Designing an antibody Fv against a peptidase A2 domain protein

The target was a peptidase A2 domain-containing protein from Paenibacillaceae, possibly a single domain of it. The binding site ran along beta strands and onto a neighboring loop.

Target sequence: MRIQIQNGLPIVSMTLKQDQKSIHLTNVLFDTGCAATVFDTDLLSRIGIQIDFMNGKAKRMYGIGGTSEICYEQIIPNLKIDTIQFTSFPIQLGSIQEPYGFDGILGIDFMLRAKLKADFESLQIFYSS

Starting Fv: VH: QVQLQESGAEVMKPGASVKISCKATGYTFTKYATEWMKQRPGGGLEYIGEINLLLNTIYYNEKFKGKATFTADTSSNTAYMQLSSLTSEDSAVYYCARMDLYNAYWGQGTTLTVSS VL: DIELTQSPATLSVTPGDSVSLSCRASQSVDNAFHWYQQKSHEPPRLLIKYISVLQSGIPSRFSGSGSGTDFTLSINSVETEDFGMYFCGQRNELPDTFGGGTKLEIK

Backbone model:
């Protein structure tokens, strides 16, 4: 995937797919300072991913300045992100598009699971097989 | 200086409703969540939930759904918690708080007594 | 909900004694574990955040330790101003939960 610098921030695009539905996210923040990956709740609802109040977990995330927000962490079975199929990857759902303008935030958890290499000279992110 | 000022003590009858206020000063009220806690006699603390005006979200602890309702007035920088259908189990001290990554700020507490 | 179990319920000590308060979580709370102090007729105040980090203005005789599910608050040489209630709390997973408290009282 390619990095686009917008307002000094590294932004990426990705495609999420579950069960025959897909969505293209074009404003995802690449954030090594975030422990958990979050996607916007309303956007993911368009491909049938809803907050699982029965089996999910509500967790706190902190923004710049230490402000807190609540996100809902759950495992999405058979989630595909770009070319990678996940069978049990926990993601968080949160209302982030309206206040922050991001479709999602890629955290360290995704970067470690996908074994990413980020090259800021070429502005590219490589998936390691 | 961050301050949270709650409304005064309340004595209520069973079945009534009460509205506790929490006026915020010394910070941008709409940038932080306002949290609510209950402390029964004997010292136990329970998290009721929170209202976040930046995100326009409300979270209720499942235990307090239907009991507590949060609102806020941004023109007066005041958060409110309404407790409905009061019983003796609702007799407690109620705190509002602002808790962030670095700090915790608590109101002085509102004592609610529900007696027949 | 994550249950926090504090022990003992009461500690009776003489000023100058050193004490330890225990808190155990029913599951891991990562580092989102905090200690609060509450004196009579006052709201709680944050004492130690993230297991071991003293809040600004808290004397160095207080210290926190632990990991995962087992946590300890230590007071080295208790002073008369330290008497009151101590609560542990977790903010790792909602709803936030608190321990039942330990009362530190004069012997």
């Amino acid at each position: 995937m390619r990095i686009q610098i917008q307002n000094g921030l590294p932004i990426v695009s990705m495609t999420l797919k579950q069960d025959q539905k897909s969505i293209h996210l074009t404003n995802v923040l690449f954030d090594t300072g975030c422990a958990a990956t979050v996607f916007d709740t309303d956007l993911l609802s368009r491909i049938g991913i809803q907050i699982d109040f029965m089996n999910g977990k509500a967790k706190r995330m902190y923004g710049i300045g230490g402000t807190s927000e609540i996100c809902y962490e759950q495992i999405i079975p058979n989630l595909k992100i770009d070319t990678i199929q996940f069978t049990s990857f926990p993601i968080q759902l949160g209302s982030i598009q309206e206040p922050y303008g991001f479709d999602g935030i890629l955290g360290i958890d995704f970067m470690l699971r996908a074994k990413l290499k980020a090259d800021f000279e070429s502005l590219q992110i490589f998936y390691s097989s | 200086q961050v301050q949270l000022q709650e409304s005064g003590a309340e004595v209520m009858k069973p079945g009534a409703s009460v509205k506790i206020s929490c006026k915020a000063t010394g910070y941008t009220f709409t940038k932080y969540a306002t949290e609510w806690m209950k402390q029964r006699p004997g010292g136990g603390l329970e998290y009721i939930g929170e209202i976040n005006l930046l995100l326009n979200t409300i979270y209720y602890n499942e235990k307090f759904k239907g009991k507590a309702t949060f609102t806020a007035d941004t023109s007066s920088n005041t958060a409110y918690m309404q407790l409905s259908s009061l019983t003796s189990e609702d007799s407690a001290v109620y705190y509002c708080a602002r808790m962030d990554l670095y700090n915790a700020y608590w109101g002085q507490g509102t004592t609610l007594t529900v007696s027949s | 909900d994550i249950e926090l179990t504090q022990s003992p319920a009461t500690l009776s000590v003489t000023p100058g004694d050193s004490v330890s308060l225990s808190c155990r979580a029913s599951q891991s709370v990562d580092n989102a574990f905090h200690w609060y102090q509450q004196k009579s007729h006052e709201p709680p105040r944050l004492l130690i955040k993230y297991i071991s980090v003293l809040q600004s203005g808290i004397p160095s005789r207080f210290s926190g330790s632990g990991s995962g599910t087992d946590f300890t608050l230590s007071i080295n040489s208790v002073e008369t101003e330290d008497f009151g209630m101590y609560f542990c709390g977790q903010r790792n997973e909602l709803p936030d939960t608190f321990g039942g408290g330990t009362k530190l009282e004069i012997k």

Numbering is sequential along each chain and follows no antibody scheme. Binder residues carry VH or VL, and unlabeled residues belong to the target. All structures and binding effects here were predicted by computation, not measured.

At the start, VH Glu35, VH Glu50 and VL Asp96 formed salt bridges with Arg60. Each round made replacements in the parent sequence, the best design up to that point.

1. The first round combined VH Asn52Lys and VH Leu101Asn. The original asparagine hydrogen-bonded to the Ser68 backbone, while the leucine lay against Tyr62 and Gly66. Swapped into the parent sequence, the pair boosted predicted binding and was carried forward. VH Lys52 kept the Ser68 bond and added a salt bridge with Glu69. VH Asn101 kept the leucine's contacts and added hydrogen bonds to the backbones of Gly63 and Thr67. Either could have helped, since lysine complements an acid and an amide suits the exposed backbone of a glycine-rich stretch.

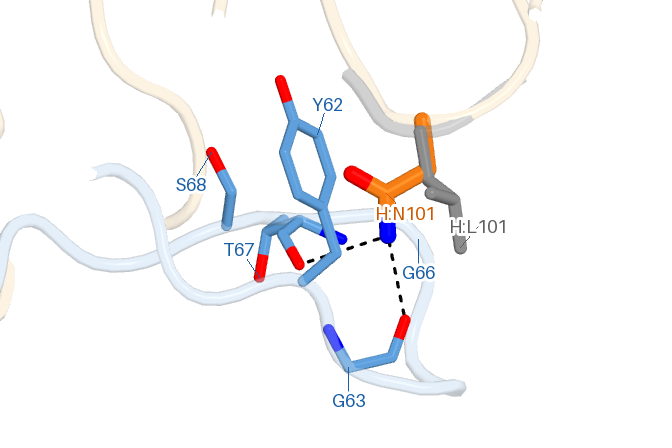
VH Leu101Asn near Tyr62, Gly63, Gly66 and Thr67, with the old side chain gray and overlaid on the new pose, the new one orange and target residues blue. Here and below, any dashes link polar atoms that lie close in one sampled model; the text goes by what most predictions agree on, which may be fewer bonds.

2. Next came VH Asp100Leu and VH Tyr102His. The aspartate only grazed Gly66, while the tyrosine rested on it and hydrogen-bonded to the Ile64 backbone. In this variant, the modelled interaction was weakened, and the parent sequence stayed. The leucine reached Thr67, but the histidine merely brushed Gly65 and Gly66, and VH Asn101 lost its bonds to Gly63 and Thr67. Changing both neighbors probably unsettled that asparagine.

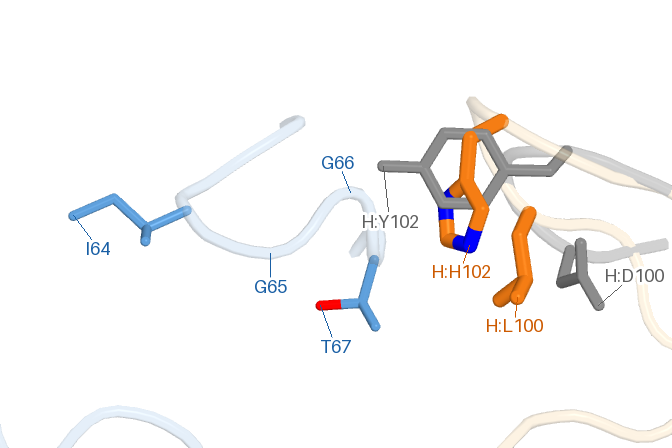
VH Asp100Leu and VH Tyr102His beside Ile64, Gly65, Gly66 and Thr67.

3. VH Asn101Phe was paired with VL Leu94Tyr. The asparagine bonded to the glycine-rich stretch, and the leucine nestled against Ala58, Lys59, Arg60 and Ile70. Predicted binding went down sharply, and the pair was dropped. No reliable bound arrangement emerged, so contacts could not explain the result. Lost hydrogen bonding and crowding by the larger rings were both plausible.

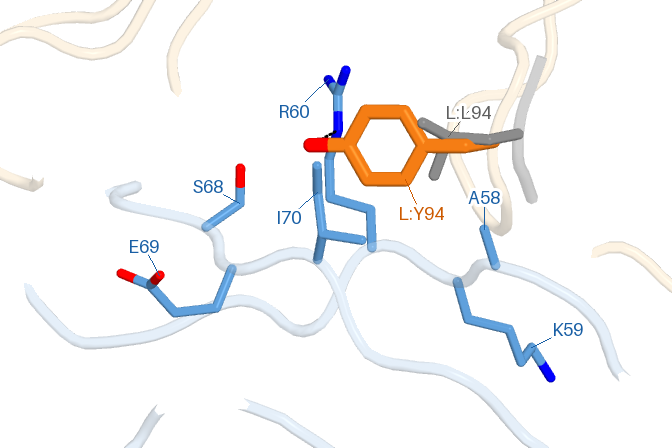
VL Leu94Tyr among Ala58, Lys59, Arg60 and Ile70.

4. This round tried VH Asn101Met and VL Arg91Tyr. The asparagine held the Gly63 and Thr67 backbones. The arginine lay against Arg60 despite their like charges and had a backbone hydrogen bond with Tyr62. These replacements severely impaired computed binding and were discarded. The complex could not be modelled confidently. Any relief of charge repulsion may have been outweighed by the missing amide or a poorly fitting ring.

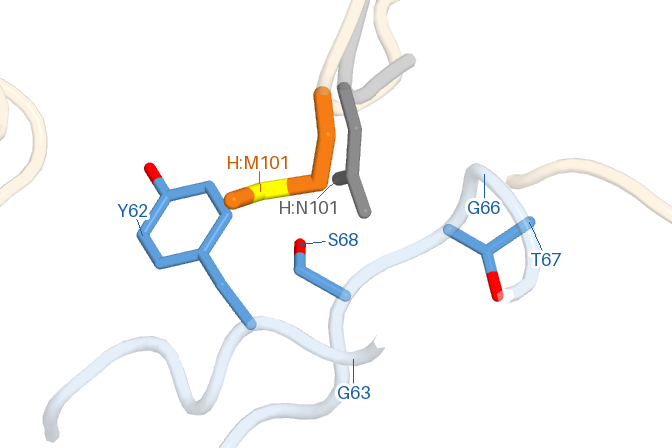
VH Asn101Met, overlaid on the parent pose, near Tyr62, Gly63, Gly66 and Thr67.

5. VH Glu50Gln, VL Glu93Tyr and VL Asp96Asn came together. VH Glu50 and VL Asp96 paired with Arg60, whereas VL Glu93 only skimmed Lys57, Ala58 and Lys59. The predicted interaction was greatly weakened, leaving the parent sequence in place. There was no dependable structure to inspect, but neutral amides cannot form salt bridges, so lost charge around Arg60 was a likely cause.

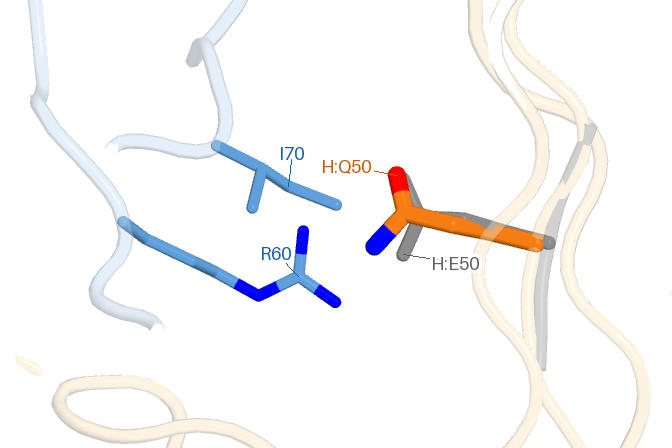
VH Glu50Gln, overlaid on the parent pose, beside Arg60 and Ile70.

6. VH Leu55Lys accompanied VL Asn92Tyr. The leucine touched Glu98 and Pro99, and the asparagine shared a backbone-to-backbone hydrogen bond with Arg60. Expected binding went up, and both replacements joined the parent sequence. VH Lys55 lay against Ser95 and formed a salt bridge with Glu98. VL Tyr92 kept the backbone bond and added contact with Lys59. The new charge pair, the added packing or both could have accounted for the gain.

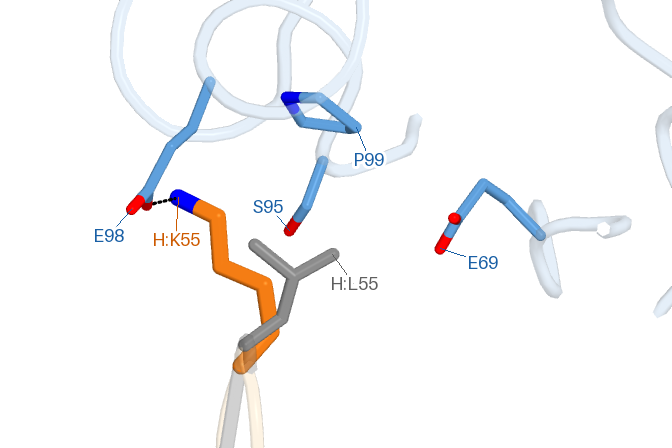
VH Leu55Lys near Glu69, Ser95, Glu98 and Pro99.

7. VH Lys55Thr and VH Asn101Leu changed the lysine paired with Glu98 and the asparagine bonded to Gly63 and Thr67. Placed in the parent sequence, they strongly impaired predicted binding and were not kept. The Fv could not be positioned with confidence. Neither new side chain could reproduce those polar contacts, a possible cause, although the starting design had formed an interface with VH Leu101.

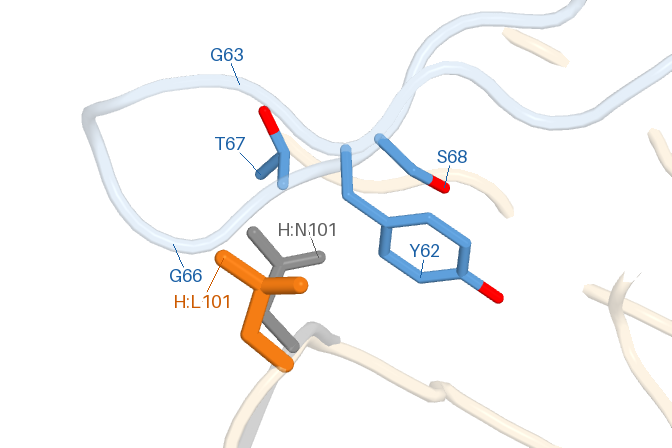
VH Asn101Leu, overlaid on the parent pose, near Gly63, Gly66 and Thr67.

8. VH Lys55Thr was tried again, now with VH Tyr32Asn and VL Asp30Gly. The lysine contacted Ser95 and Glu98, the tyrosine rested on Thr67, and the aspartate had no consistent target contact. The computed interaction was strengthened, and this variant became the parent sequence. VH Thr55 sat against Ser95 and Pro99, and VH Leu54 also reached Pro99. VH Asn32 hardly met Thr67, and VL Gly30 stayed off the target. Closer packing on the loop may have helped, though the contacts did not clearly explain the gain. The Glu98 salt bridge appeared dispensable, which cast suspicion on VH Asn101Leu in round 7.

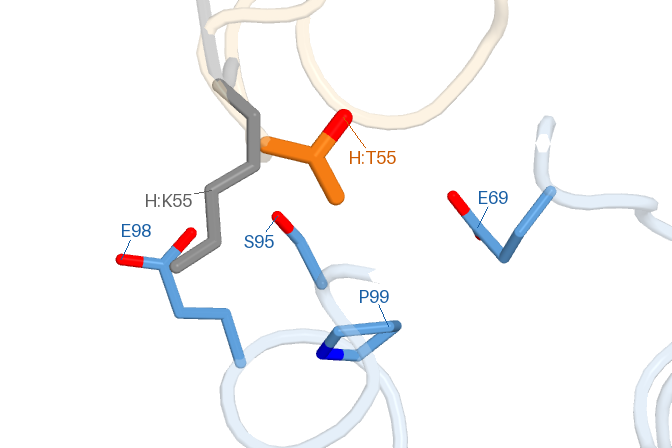
VH Lys55Thr near Glu69, Ser95, Glu98 and Pro99.

9. VH Lys52Phe was combined with VL Asp96Glu. The lysine engaged Glu69 and the Ser68 backbone, and the aspartate paired with Arg60. Predicted binding fell steeply, so neither was retained. VL Glu96 preserved the salt bridge, but the phenylalanine only grazed Ser68 and Glu69. VH Tyr47 also lost its hydrogen bond to Arg60, and VH Thr55 left the loop. Losing the lysine's polar contacts probably mattered, though the longer acid may also have disturbed the Arg60 pocket.

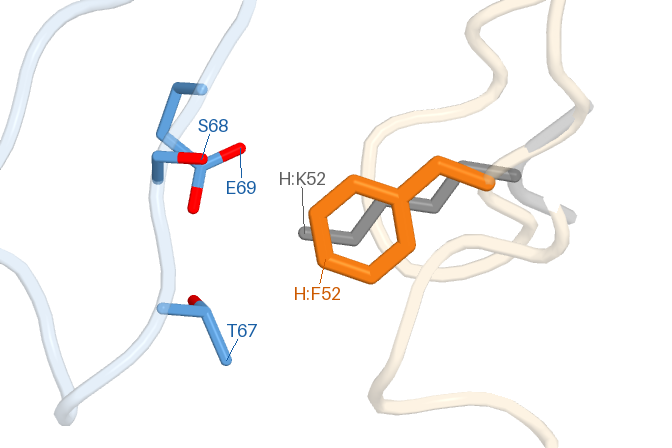
VH Lys52Phe beside Thr67, Ser68 and Glu69.

10. This round introduced VH Leu54Ile, VL Arg91Leu and VL Asp96Tyr. The old leucine touched Pro99, the arginine met Arg60 and Tyr62, and the aspartate bridged to Arg60. Together the replacements greatly impaired modelled binding and were set aside. No trustworthy complex was obtained. A bulky ring in place of an acid beside Arg60 was a reasonable suspect, but its effect was not isolated.

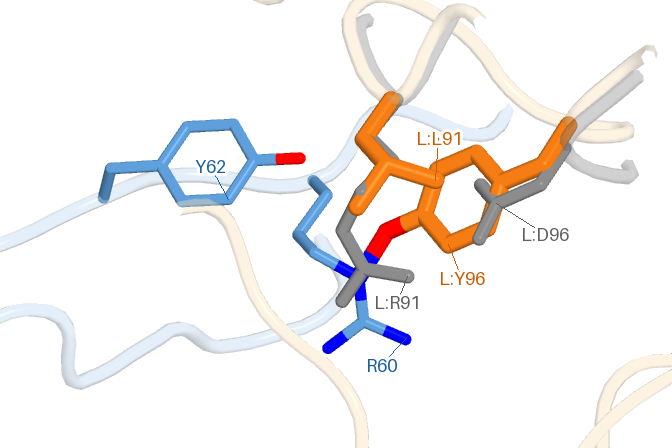
VL Arg91Leu and VL Asp96Tyr beside Arg60 and Tyr62.

11. VH Glu35Gln and VH Thr55Gln altered an acid paired with Arg60 and the threonine lying on Ser95 and Pro99. In this variant, the predicted interaction was weakened, and the parent sequence stood. VH Gln35 made no lasting target contact. VH Gln55 kept the loop contacts and added a hydrogen bond to Glu69, while VH Asn101 gained bonds to the Gly65 and Ser68 backbones. These additions apparently could not repay the lost salt bridge.

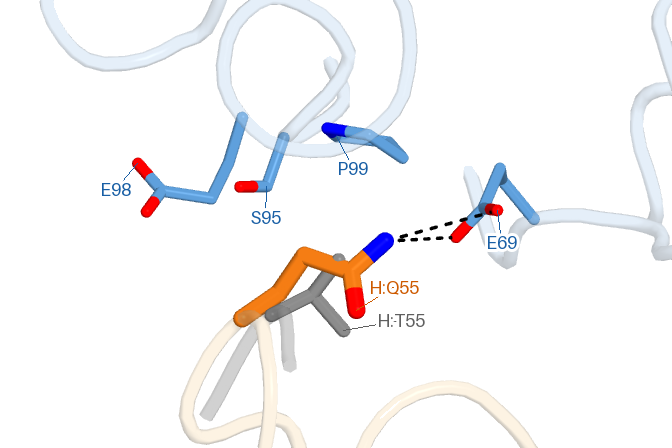
VH Thr55Gln near Glu69, Ser95, Glu98 and Pro99.

12. VL Tyr92Leu and VL Leu94Asp changed residues whose backbones bonded to Arg60 and Ala58, respectively. VL Leu94 also fitted against Lys59, Arg60 and Ile70. Computed binding dropped a long way, and the pair was rejected. The bound position was too uncertain to interpret. Despite the positive charges nearby, aspartate may have been a poor substitute for leucine's nonpolar surface.

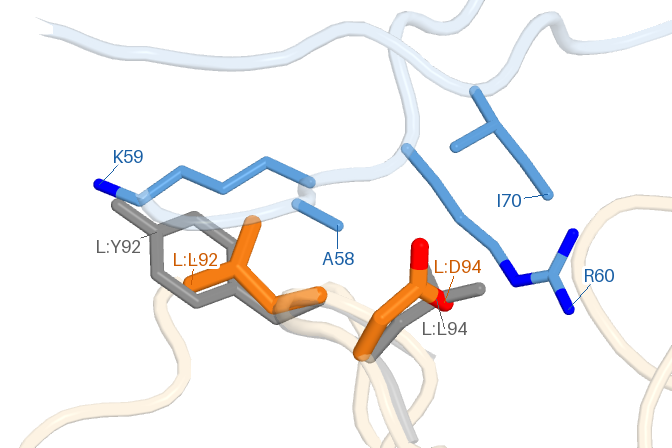
VL Tyr92Leu and VL Leu94Asp, overlaid on the parent pose, near Ala58, Lys59, Arg60 and Ile70.

13. VH Glu50Tyr came with VL Ala32Val. The glutamate bridged to Arg60 and touched Ile70, while the alanine rested on Tyr62. Swapped into the parent sequence, they severely impaired expected binding and were not adopted. The tyrosine still touched Ile70 and the valine still touched Tyr62, leaving the missing Arg60 salt bridge as the likeliest explanation.

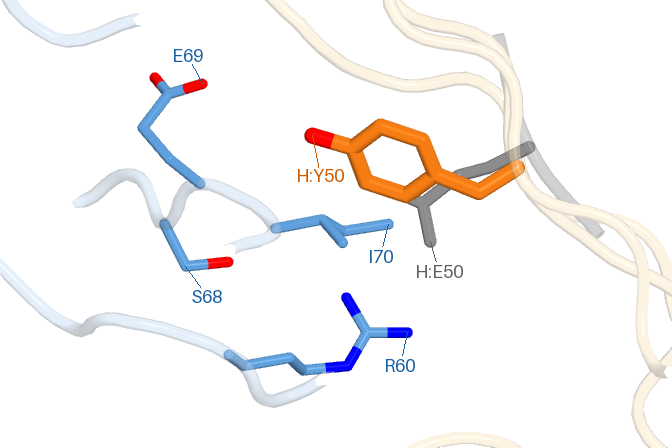
VH Glu50Tyr near Arg60, Ser68, Glu69 and Ile70.

14. VH Lys52Phe was paired this time with VH Thr55Leu. The lysine held Ser68 and Glu69, and the threonine contacted Ser95 and Pro99. The modelled interaction was much weakened, so the parent sequence remained. The phenylalanine scarcely reached Ser68, and the leucine lay on Glu69 instead of the loop. Taken with round 9, this suggested that a nonpolar ring could not replace the lysine's hydrogen bond and charge.

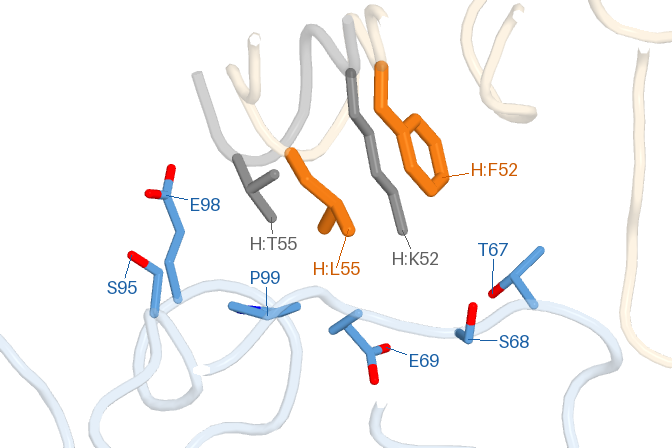
VH Lys52Phe and VH Thr55Leu near Ser68, Glu69, Ser95 and Pro99.

15. VH Glu50Trp and VH Asp100Gln replaced the glutamate contacting Arg60 and Ile70 and the aspartate that brushed Gly66. Predicted binding went down sharply, and neither was kept. No convincing complex was available to show why. As with glutamine and tyrosine at VH position 50, loss of the negative charge was a probable factor, perhaps compounded by bulk.

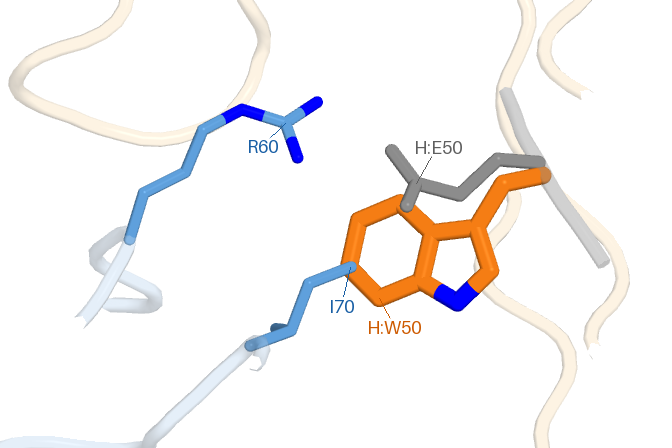
VH Glu50Trp, overlaid on the parent pose, beside Arg60 and Ile70.

The best design came from round 8. It carried VH Tyr32Asn, VH Asn52Lys, VH Leu55Thr, VH Leu101Asn, VL Asp30Gly and VL Asn92Tyr. It was predicted to bind far better than the starting Fv, with a confidently modelled interface.

Final Fv: VH: QVQLQESGAEVMKPGASVKISCKATGYTFTKNATEWMKQRPGGGLEYIGEIKLLTNTIYYNEKFKGKATFTADTSSNTAYMQLSSLTSEDSAVYYCARMDNYNAYWGQGTTLTVSS VL: DIELTQSPATLSVTPGDSVSLSCRASQSVGNAFHWYQQKSHEPPRLLIKYISVLQSGIPSRFSGSGSGTDFTLSINSVETEDFGMYFCGQRYELPDTFGGGTKLEIK

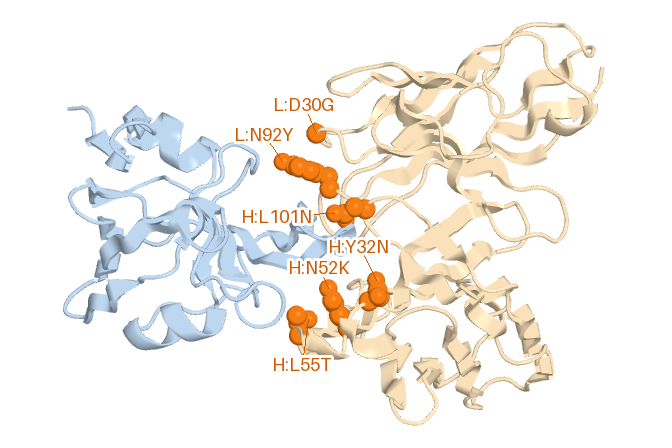
The whole final complex, with the target pale blue, the binder pale orange and side chains that differ from the start as orange spheres.

The predictions favored an acidic pocket for Arg60, built from VH Glu35, VH Glu50 and VL Asp96 and supported by a hydrogen bond from VH Tyr47. They also favored lysine at VH position 52 for Ser68 and Glu69, a small amide at VH position 101 for the glycine-rich backbone, and leucine at VL position 94 against Ala58 through Arg60 and Ile70. VH position 55 seemed more flexible, with lysine and threonine each appearing in an improved design.

The predictions argued against neutralizing the acids around Arg60, placing nonpolar side chains at VH positions 52 or 101, and putting a ring or an acid at VL position 94. Because every round changed more than one residue, these preferences remained inferences from combined replacements.